Engineer: A methionine sits on a helix of the System killer suppression protein, our bacterial target, with arginines on either side. How does a nanobody cover it?

Target sequence: MDINFATQKLTKIFNSEKLLRKEYGSENVRIIIRRMMVLRAAPTLEDVSHRPPERRHELKRARKGKFTVDLKQPYRLIFKPNHKPLPKKDDGGIDIKRVTAITILGVEDYH

Starting nanobody, numbered sequentially: QVQLVESGGGLVQAGDSLRLSCAASGRISSIYATAWFRQAPGKEREFVAAIAKSDDFTYYADSVRGRFTISKDNAKNTVNLRMNSLKSEDTAIYYCAAFNVLKNSRRTPRDSQNYWGQGTQVTVSS

Predicted starting complex, target first:
């Protein structure tokens, strides 16, 4: 998929293994690189597994429309589809088969 | 800039093996992964395999899993694709791609910042 970043700060961090390690620690930097490789290689968001190790899923409520993949617990990589209009299914949910571009929002701790 | 040069393509028979190589030069410190893609005549370009630069993580398309092996030599800045049990369906131009530094979100989604080689032809005859 096509990937960009919400901020220039994120762009700098994610494009430097040294800055990634300083920000998120050595084990998370390895996992971030693996997740980024999978996200870049996958043609659509559907091709990113909902099973371990990625565990891709959509957030709920106020954060609906944002998606995560797992990092080292409790951290997650958060992103959203980068389409206008958003591809929708008949039920109004996001059609992940048609998501081909995403924006990385950051890394979050869910605790 | 990063330059990628593919080699090792050719004409082989079904069931044969072939080894492709991708040599990277230039500003390679910005590369975090290297991948192989392929494009058959009249088809869209499809992902084949990728390998992370900093560890041993590999990722394969289902169509080649168990038959193809991606490997790297960081000392030589090369990535190899060993293709076993080749089928006529594997006939394509094979491209090396480097996943490099990504830019801010204010650019269009279509401006993916991959570096691409010129490709090497693999032809599998029956």
């Amino acid at each position: 998929m096509d990937i960009n970043f919400a901020t220039q700060k994120l762009t700098k961090i994610f494009n430097s293994e040294k800055l990634l390690r300083k920000e998120y620690g050595s084990e998370n930097v390895r996992i971030i690189i693996r997740r980024m490789m999978v996200l870049r290689a996958a043609p659509t968001l559907e091709d990113v597994s909902h099973r371990p190790p990625e565990r891709r899923h959509e957030l709920k409520r106020a954060r609906k429309g944002k998606f995560t993949v797992d990092l080292k617990q409790p951290y997650r990589l958060i992103f959203k589809p980068n389409h206008k209009p958003l591809p929708k299914k008949d039920d109004g949910g996001i059609d992940i088969k048609r998501v081909t571009a995403i924006t990385i929002l950051g890394v979050e701790d869910y605790h | 800039q990063v330059q990628l040069v593919e080699s090792g393509g050719g004409l082989v028979q079904a069931g044969d093996s072939l080894r492709l190589s991708c040599a990277a030069s230039g500003r390679i410190s910005s590369i975090y992964a290297t991948a192989w893609f392929r494009q058959a005549p009249g088809k869209e370009r499809e992902f084949v395999a990728a390998i992370a630069k900093s560890d041993d993580f590999t990722y394969y398309a289902d169509s080649v899993r168990g038959r193809f092996t991606i490997s790297k030599d960081n000392a030589k800045n090369t990535v190899n694709l060993r293709m076993n049990s080749l089928k006529s369906e594997d006939t394509a131009i094979y491209y090396c791609a480097a996943f490099n530094v990504l830019k801010n979100s204010r650019r269009t989604p279509r401006d993916s910042q991959n570096y691409w080689g010129q490709g090497t032809q693999v032809t599998v005859s029956s």

Analyst: All structures here are computed, and every binding outcome is predicted from a modelled interface, not measured. That methionine, M37, meets binder A33, A50, F57 and F99. Nearby, target R34 pairs with binder D55, and target R40 hydrogen-bonds to binder Y32 and N114. Each trial alters the parent, the best design so far.

Engineer: The first trial combines I51→W, D55→R and F99→I. Is predicted binding stronger or weaker?

Analyst: Much weaker, with no reliable pose. D55→R puts a positive charge where aspartate paired with target R34, F99→I removes a ring from target M37 and R40, and I51→W enlarges a residue that only grazed M37. Any could be responsible.

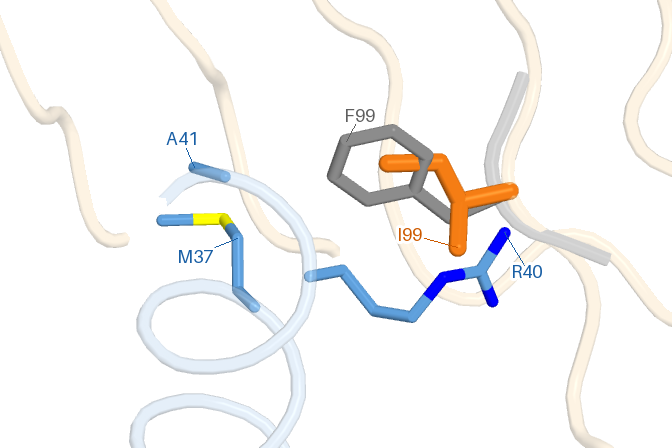
F99→I overlaid on the parent's pose by target M37, R40 and A41, with the old side chain gray, the new orange and the target blue. Only one of the repeated predictions is pictured each time, with dashes for its possible hydrogen bonds; a bond that most other predictions lack is treated as absent in the text.

Engineer: Does L102→N lose predicted affinity?

Analyst: Yes, heavily, and no dependable pose emerges. This CDR3 leucine lay against target I3, F5 and R40, so a polar amide probably suits that largely greasy patch poorly.

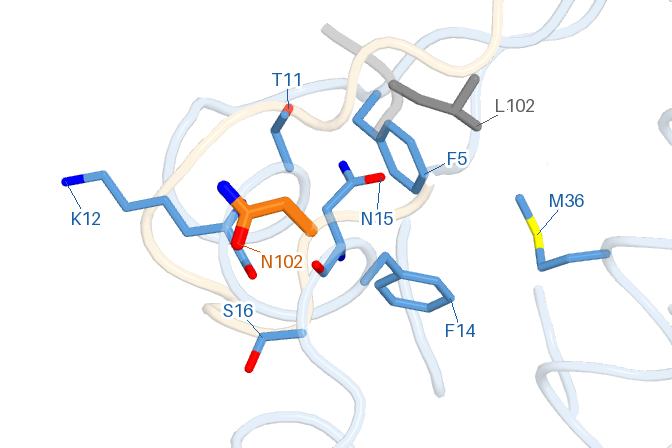
L102→N overlaid on the parent's pose near target F5, F14, N15 and M36.

Engineer: Might V101→A, L102→G and S105→P be expected to bind more poorly?

Analyst: No, binding should be similar. Glycine gives up leucine's packing, but A101 reaches target F5 and F14, P105 rests on target residues 5 to 7, and binder K103 gains backbone bonds to target I3 and F5. The loop seems to compensate.

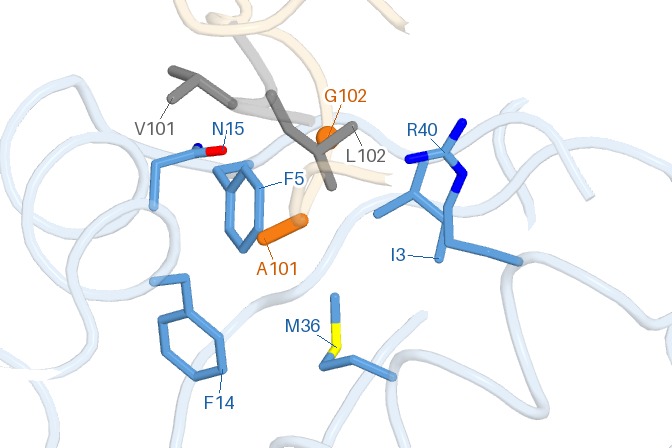
L102→G and V101→A near target F5, F14 and N15.

Engineer: In the model, do F57→V, F99→L and N104→T tighten or loosen the complex?

Analyst: They loosen it greatly, leaving the pose uncertain. N104 lay on target Q8, and both rings covered target M37. Smaller side chains may leave that helix underpacked.

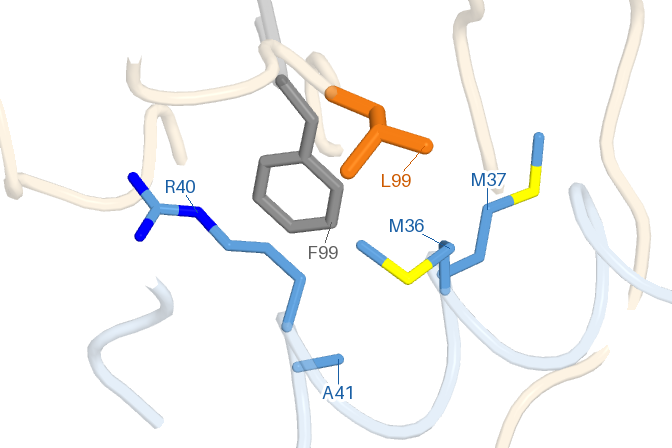
F99→L by target M36, M37, R40 and A41.

Engineer: Stronger or weaker with Y32→E, L102→H and S112→R?

Analyst: Weaker, by prediction, with no trustworthy pose. Glutamate replaces a CDR1 ring lying on target I33 and M36, and histidine makes position 102 polar; either could hurt. S112 had no stable contact.

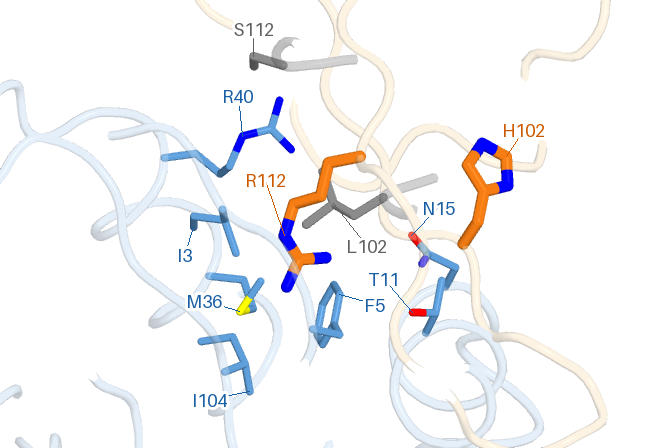
L102→H and S112→R overlaid on the parent's pose near target I3, F5 and R40.

Engineer: Does Y32→F cost affinity?

Analyst: No, it gains predicted affinity and becomes the parent. Without its hydroxyl, the ring gives up its bond to target R40 and moves from I33 and M36 onto M37, suggesting that nonpolar packing matters more here. Binder L102 also leaves target I3 and R40, and now lies on F14 and M36.

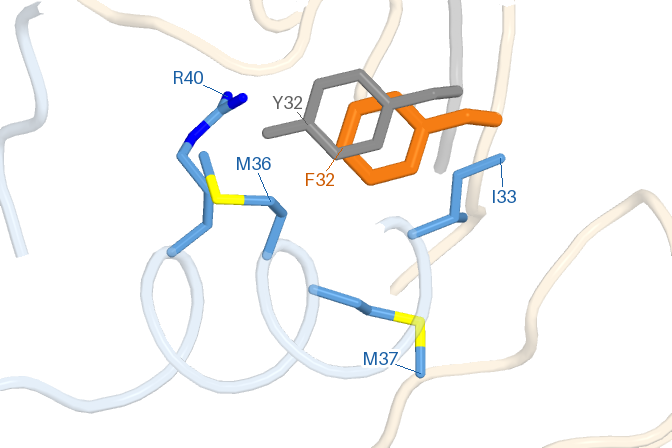
Y32→F among target I33, M36, M37 and R40.

Engineer: Should we expect poorer binding from D55→E, L102→M and R106→F?

Analyst: Yes, poorer binding is expected. E55 keeps the salt bridge to target R34, and position 106 stays unengaged, but M102 loses leucine's packing on target F14 and M36. The pose shifts, taking binder Y59 off target A41.

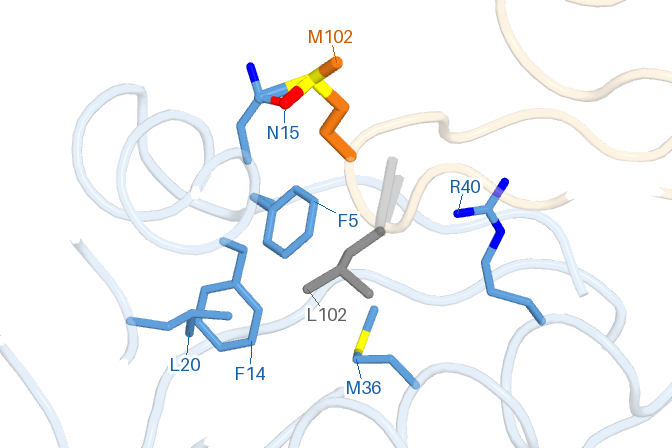
L102→M near target F5, F14, N15 and M36.

Engineer: Does F32→I tighten or loosen the modelled complex?

Analyst: It loosens it. Isoleucine only brushes target I33, and both it and binder A50 lose target M37. A flat ring apparently reaches where a branched chain cannot.

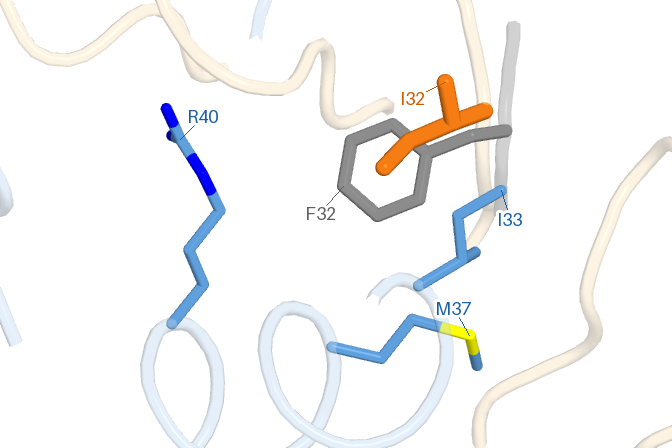
F32→I by target I33, M37 and R40.

Engineer: Which way does the prediction go for F57→W, Y59→W and K103→I?

Analyst: Weaker. I103 gains packing on target F5 and N15, but the pose moves. Both tryptophans leave target V38 for the region around R30 and I33, and binder F32 and A33 lose target M37. The larger rings may not fit the original seat.

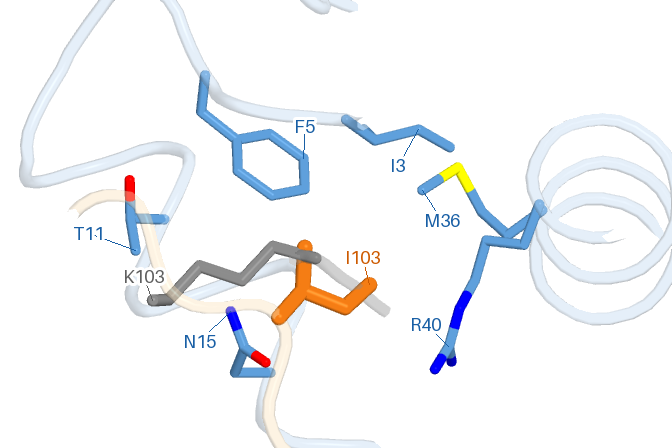
K103→I near target I3, F5 and N15.

Engineer: Is affinity lost with Y59→H, F99→I and N104→Q?

Analyst: Yes, a large loss is predicted. H59 keeps target V38 but drops A41, I99 keeps target R40 but drops M37, and Q104 merely skims target N4. Thinner coverage of the helix is a plausible cause.

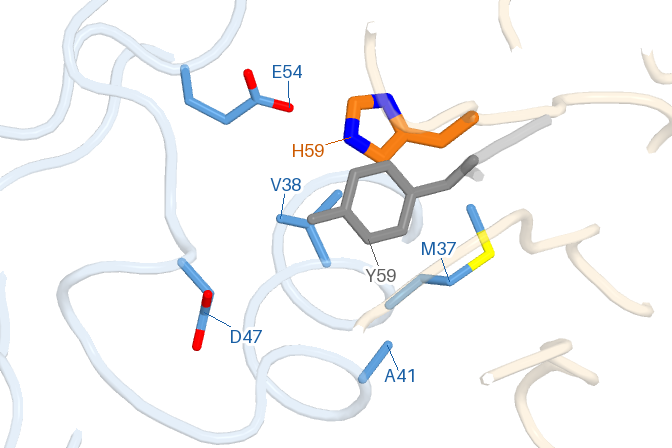
Y59→H by target V38, A41 and D47.

Engineer: Might R106→F alone bind more poorly?

Analyst: Yes, that is the prediction. Neither side chain holds a steady contact, so local chemistry doesn't explain it, though binder F32 does slip off target M37.

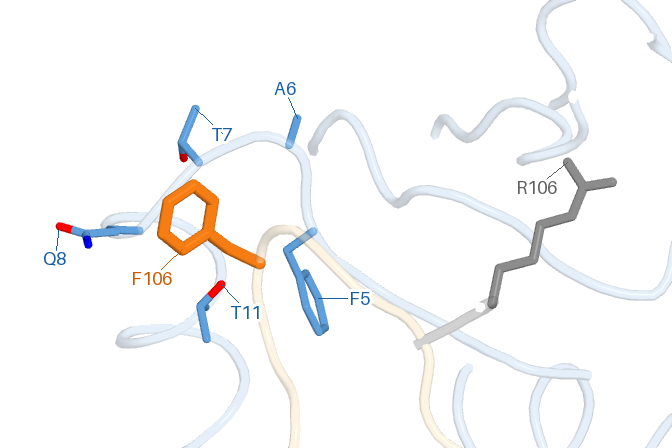
R106→F near target F5, T7 and Q8, with the parent overlaid on the new pose.

Engineer: What do L102→M, K103→A and N114→T do to the modelled complex?

Analyst: They tighten it greatly, and all three carry forward. M102 lies on target N15 instead of F14 and M36, alanine trims a lysine that made only glancing contacts, and T114 preserves the bond to target R40. Binder D55 adds a salt bridge to target R30. These modest changes don't fully explain the gain, and no substitution can be credited alone.

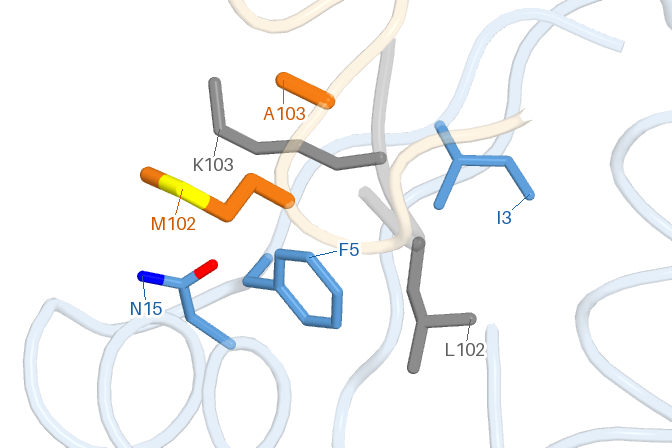
L102→M and K103→A near target I3, F5 and N15, with the parent overlaid on the new pose.

Engineer: Stronger or weaker for D55→E, R106→F and Q113→Y?

Analyst: Weaker, in the model. E55 pairs with target R34 but no longer R30, F106 touches target N4, and Y113, like the glutamine, hardly meets target R40. Binder F32 also loses the contacts it had in this parent with target I33 and M36.

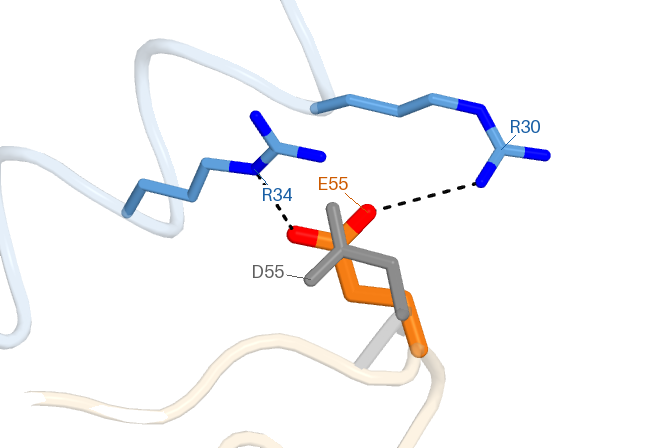
D55→E beside target R30 and R34.

Engineer: Do F99→R, N100→Q and T114→L lose predicted affinity?

Analyst: Yes, sharply, with no credible pose. All three positions adjoin target R40, though N100 only lightly. Arginine brings like charge where a ring packed, and leucine cannot make threonine's hydrogen bond.

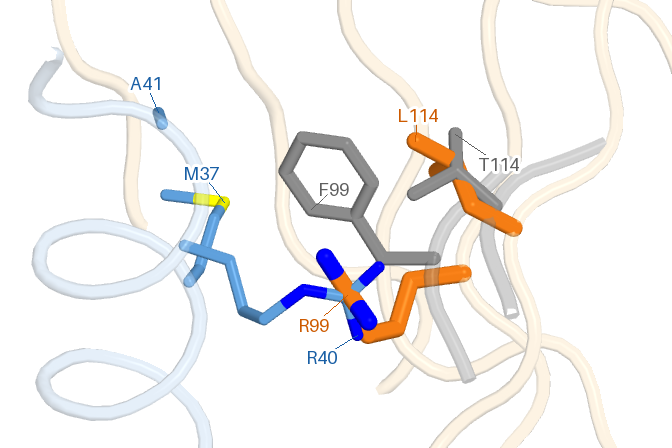
F99→R and T114→L overlaid on the parent's pose by target M37, R40 and A41.

Engineer: Would A52→L be expected to bind more poorly?

Analyst: Yes, far more poorly. This CDR2 alanine sat just within reach of target I33 and M37. Leucine ends up on target E17 in a displaced pose, and binder F32 loses the helix. In this parent, the extra bulk seems hard to accommodate.

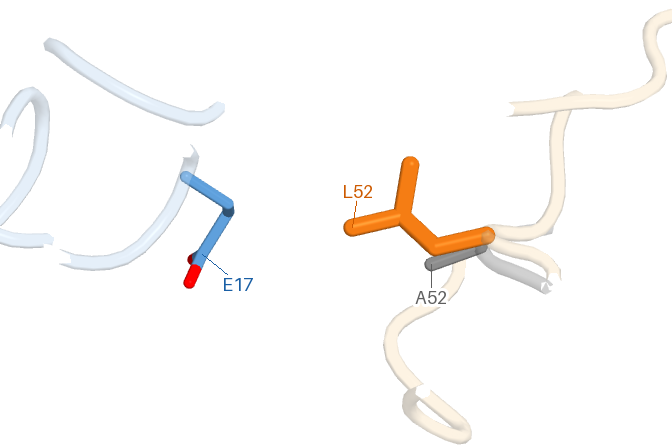
A52→L by target E17, with the parent overlaid on the new pose.

Engineer: Do F32→L, N100→Y and N104→R tighten or loosen the model?

Analyst: They loosen it considerably and shift the pose. L32 keeps target I33 but loses M36 and M37, echoing the isoleucine result, while Y100 and R104 find no firm partner.

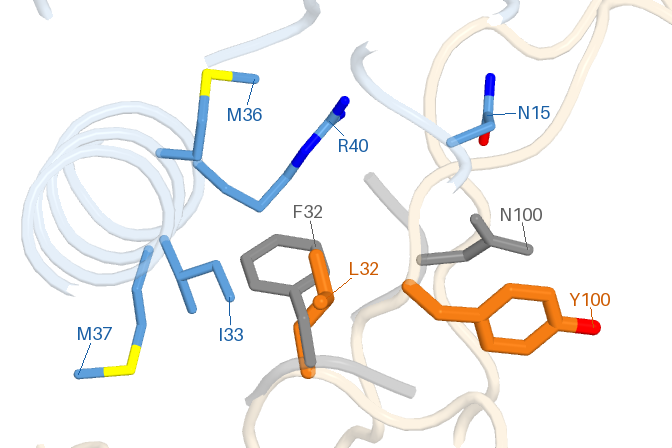
F32→L and N100→Y near target I33, M36, M37 and R40.

Engineer: Is predicted binding stronger or weaker with A52→L, R110→K and Q113→Y?

Analyst: Stronger, making this the parent. Leucine now nestles against target I33, R34 and M37. K110 forms a salt bridge with target D2 where arginine had no steady partner, and Y113 makes a backbone hydrogen bond with target R40. Binder F47, Y59 and D62 gain target P43, S49 and R51, respectively, although D55 loses target R30. Since leucine alone fared badly, its fit evidently depends on the accompanying changes.

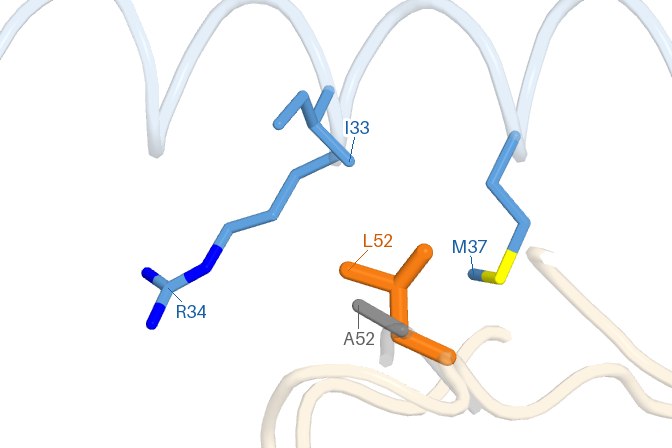
A52→L against target I33, R34 and M37.

Engineer: Does T34→M lose affinity?

Analyst: Yes, a loss is predicted. This CDR1 position has no stable target contact before or after, so the contacts offer no explanation.

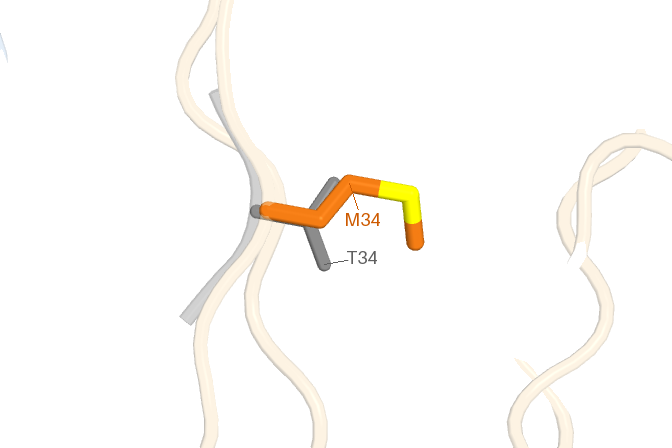
T34→M, with no target residue close enough to draw.

Engineer: Might T114→V bind more poorly?

Analyst: No, binding should be similar, and the parent stays. Valine keeps threonine's shape but loses the hydrogen bond to target R40, while binder F32 regains target I33. That bond appears dispensable here.

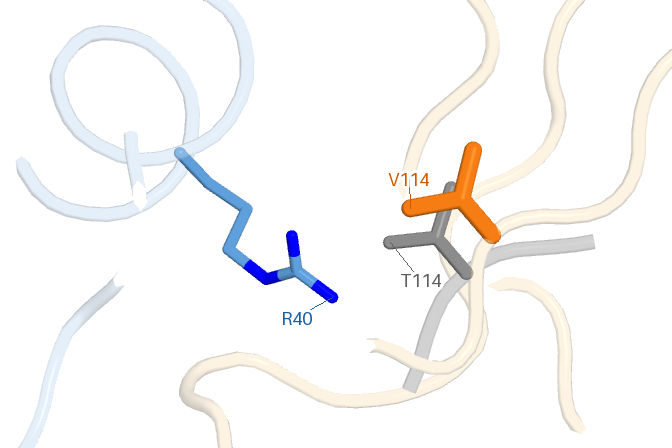
T114→V beside target R40.

Engineer: Which design is best overall, and what does this target want?

Analyst: The one carrying Y32→F, A52→L, L102→M, K103→A, R110→K, Q113→Y and N114→T. It is predicted to bind far better than the start, with a confidently modelled interface.

Final nanobody: QVQLVESGGGLVQAGDSLRLSCAASGRISSIFATAWFRQAPGKEREFVAAILKSDDFTYYADSVRGRFTISKDNAKNTVNLRMNSLKSEDTAIYYCAAFNVMANSRRTPKDSYTYWGQGTQVTVSS

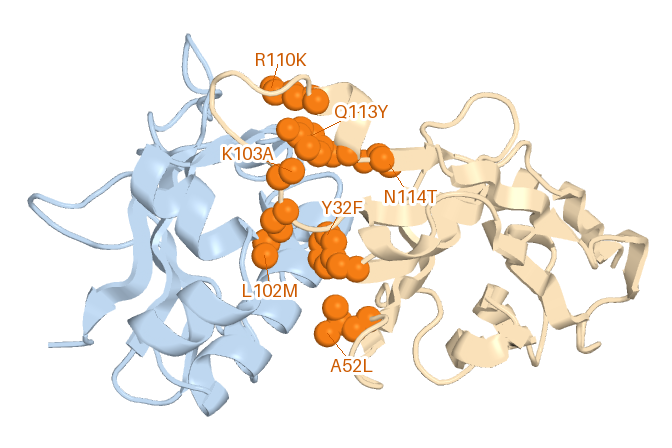
The final complex, with the target pale blue, the binder pale orange and the changed side chains as orange spheres.

Analyst: The predictions favor nonpolar cover over the target helix from I33 to A41, centred on M37. Phenylalanine is preferred at binder position 32. F57, Y59 and F99 seem worth keeping, though they were only replaced alongside other changes. Binder 102 suits leucine or methionine, ending near target F14 and M36. Around the rim, the best model pairs binder D55, D62 and K110 with target R34, R51 and D2, while binder 114 accepts threonine or valine beside target R40.

The predictions discourage polar side chains at 102, aliphatic replacements at 32, phenylalanine at 106 and methionine at 34, and more tentatively, positive charges facing the target's arginines. Leucine at 52 is favored only in combination, here with K110 and Y113.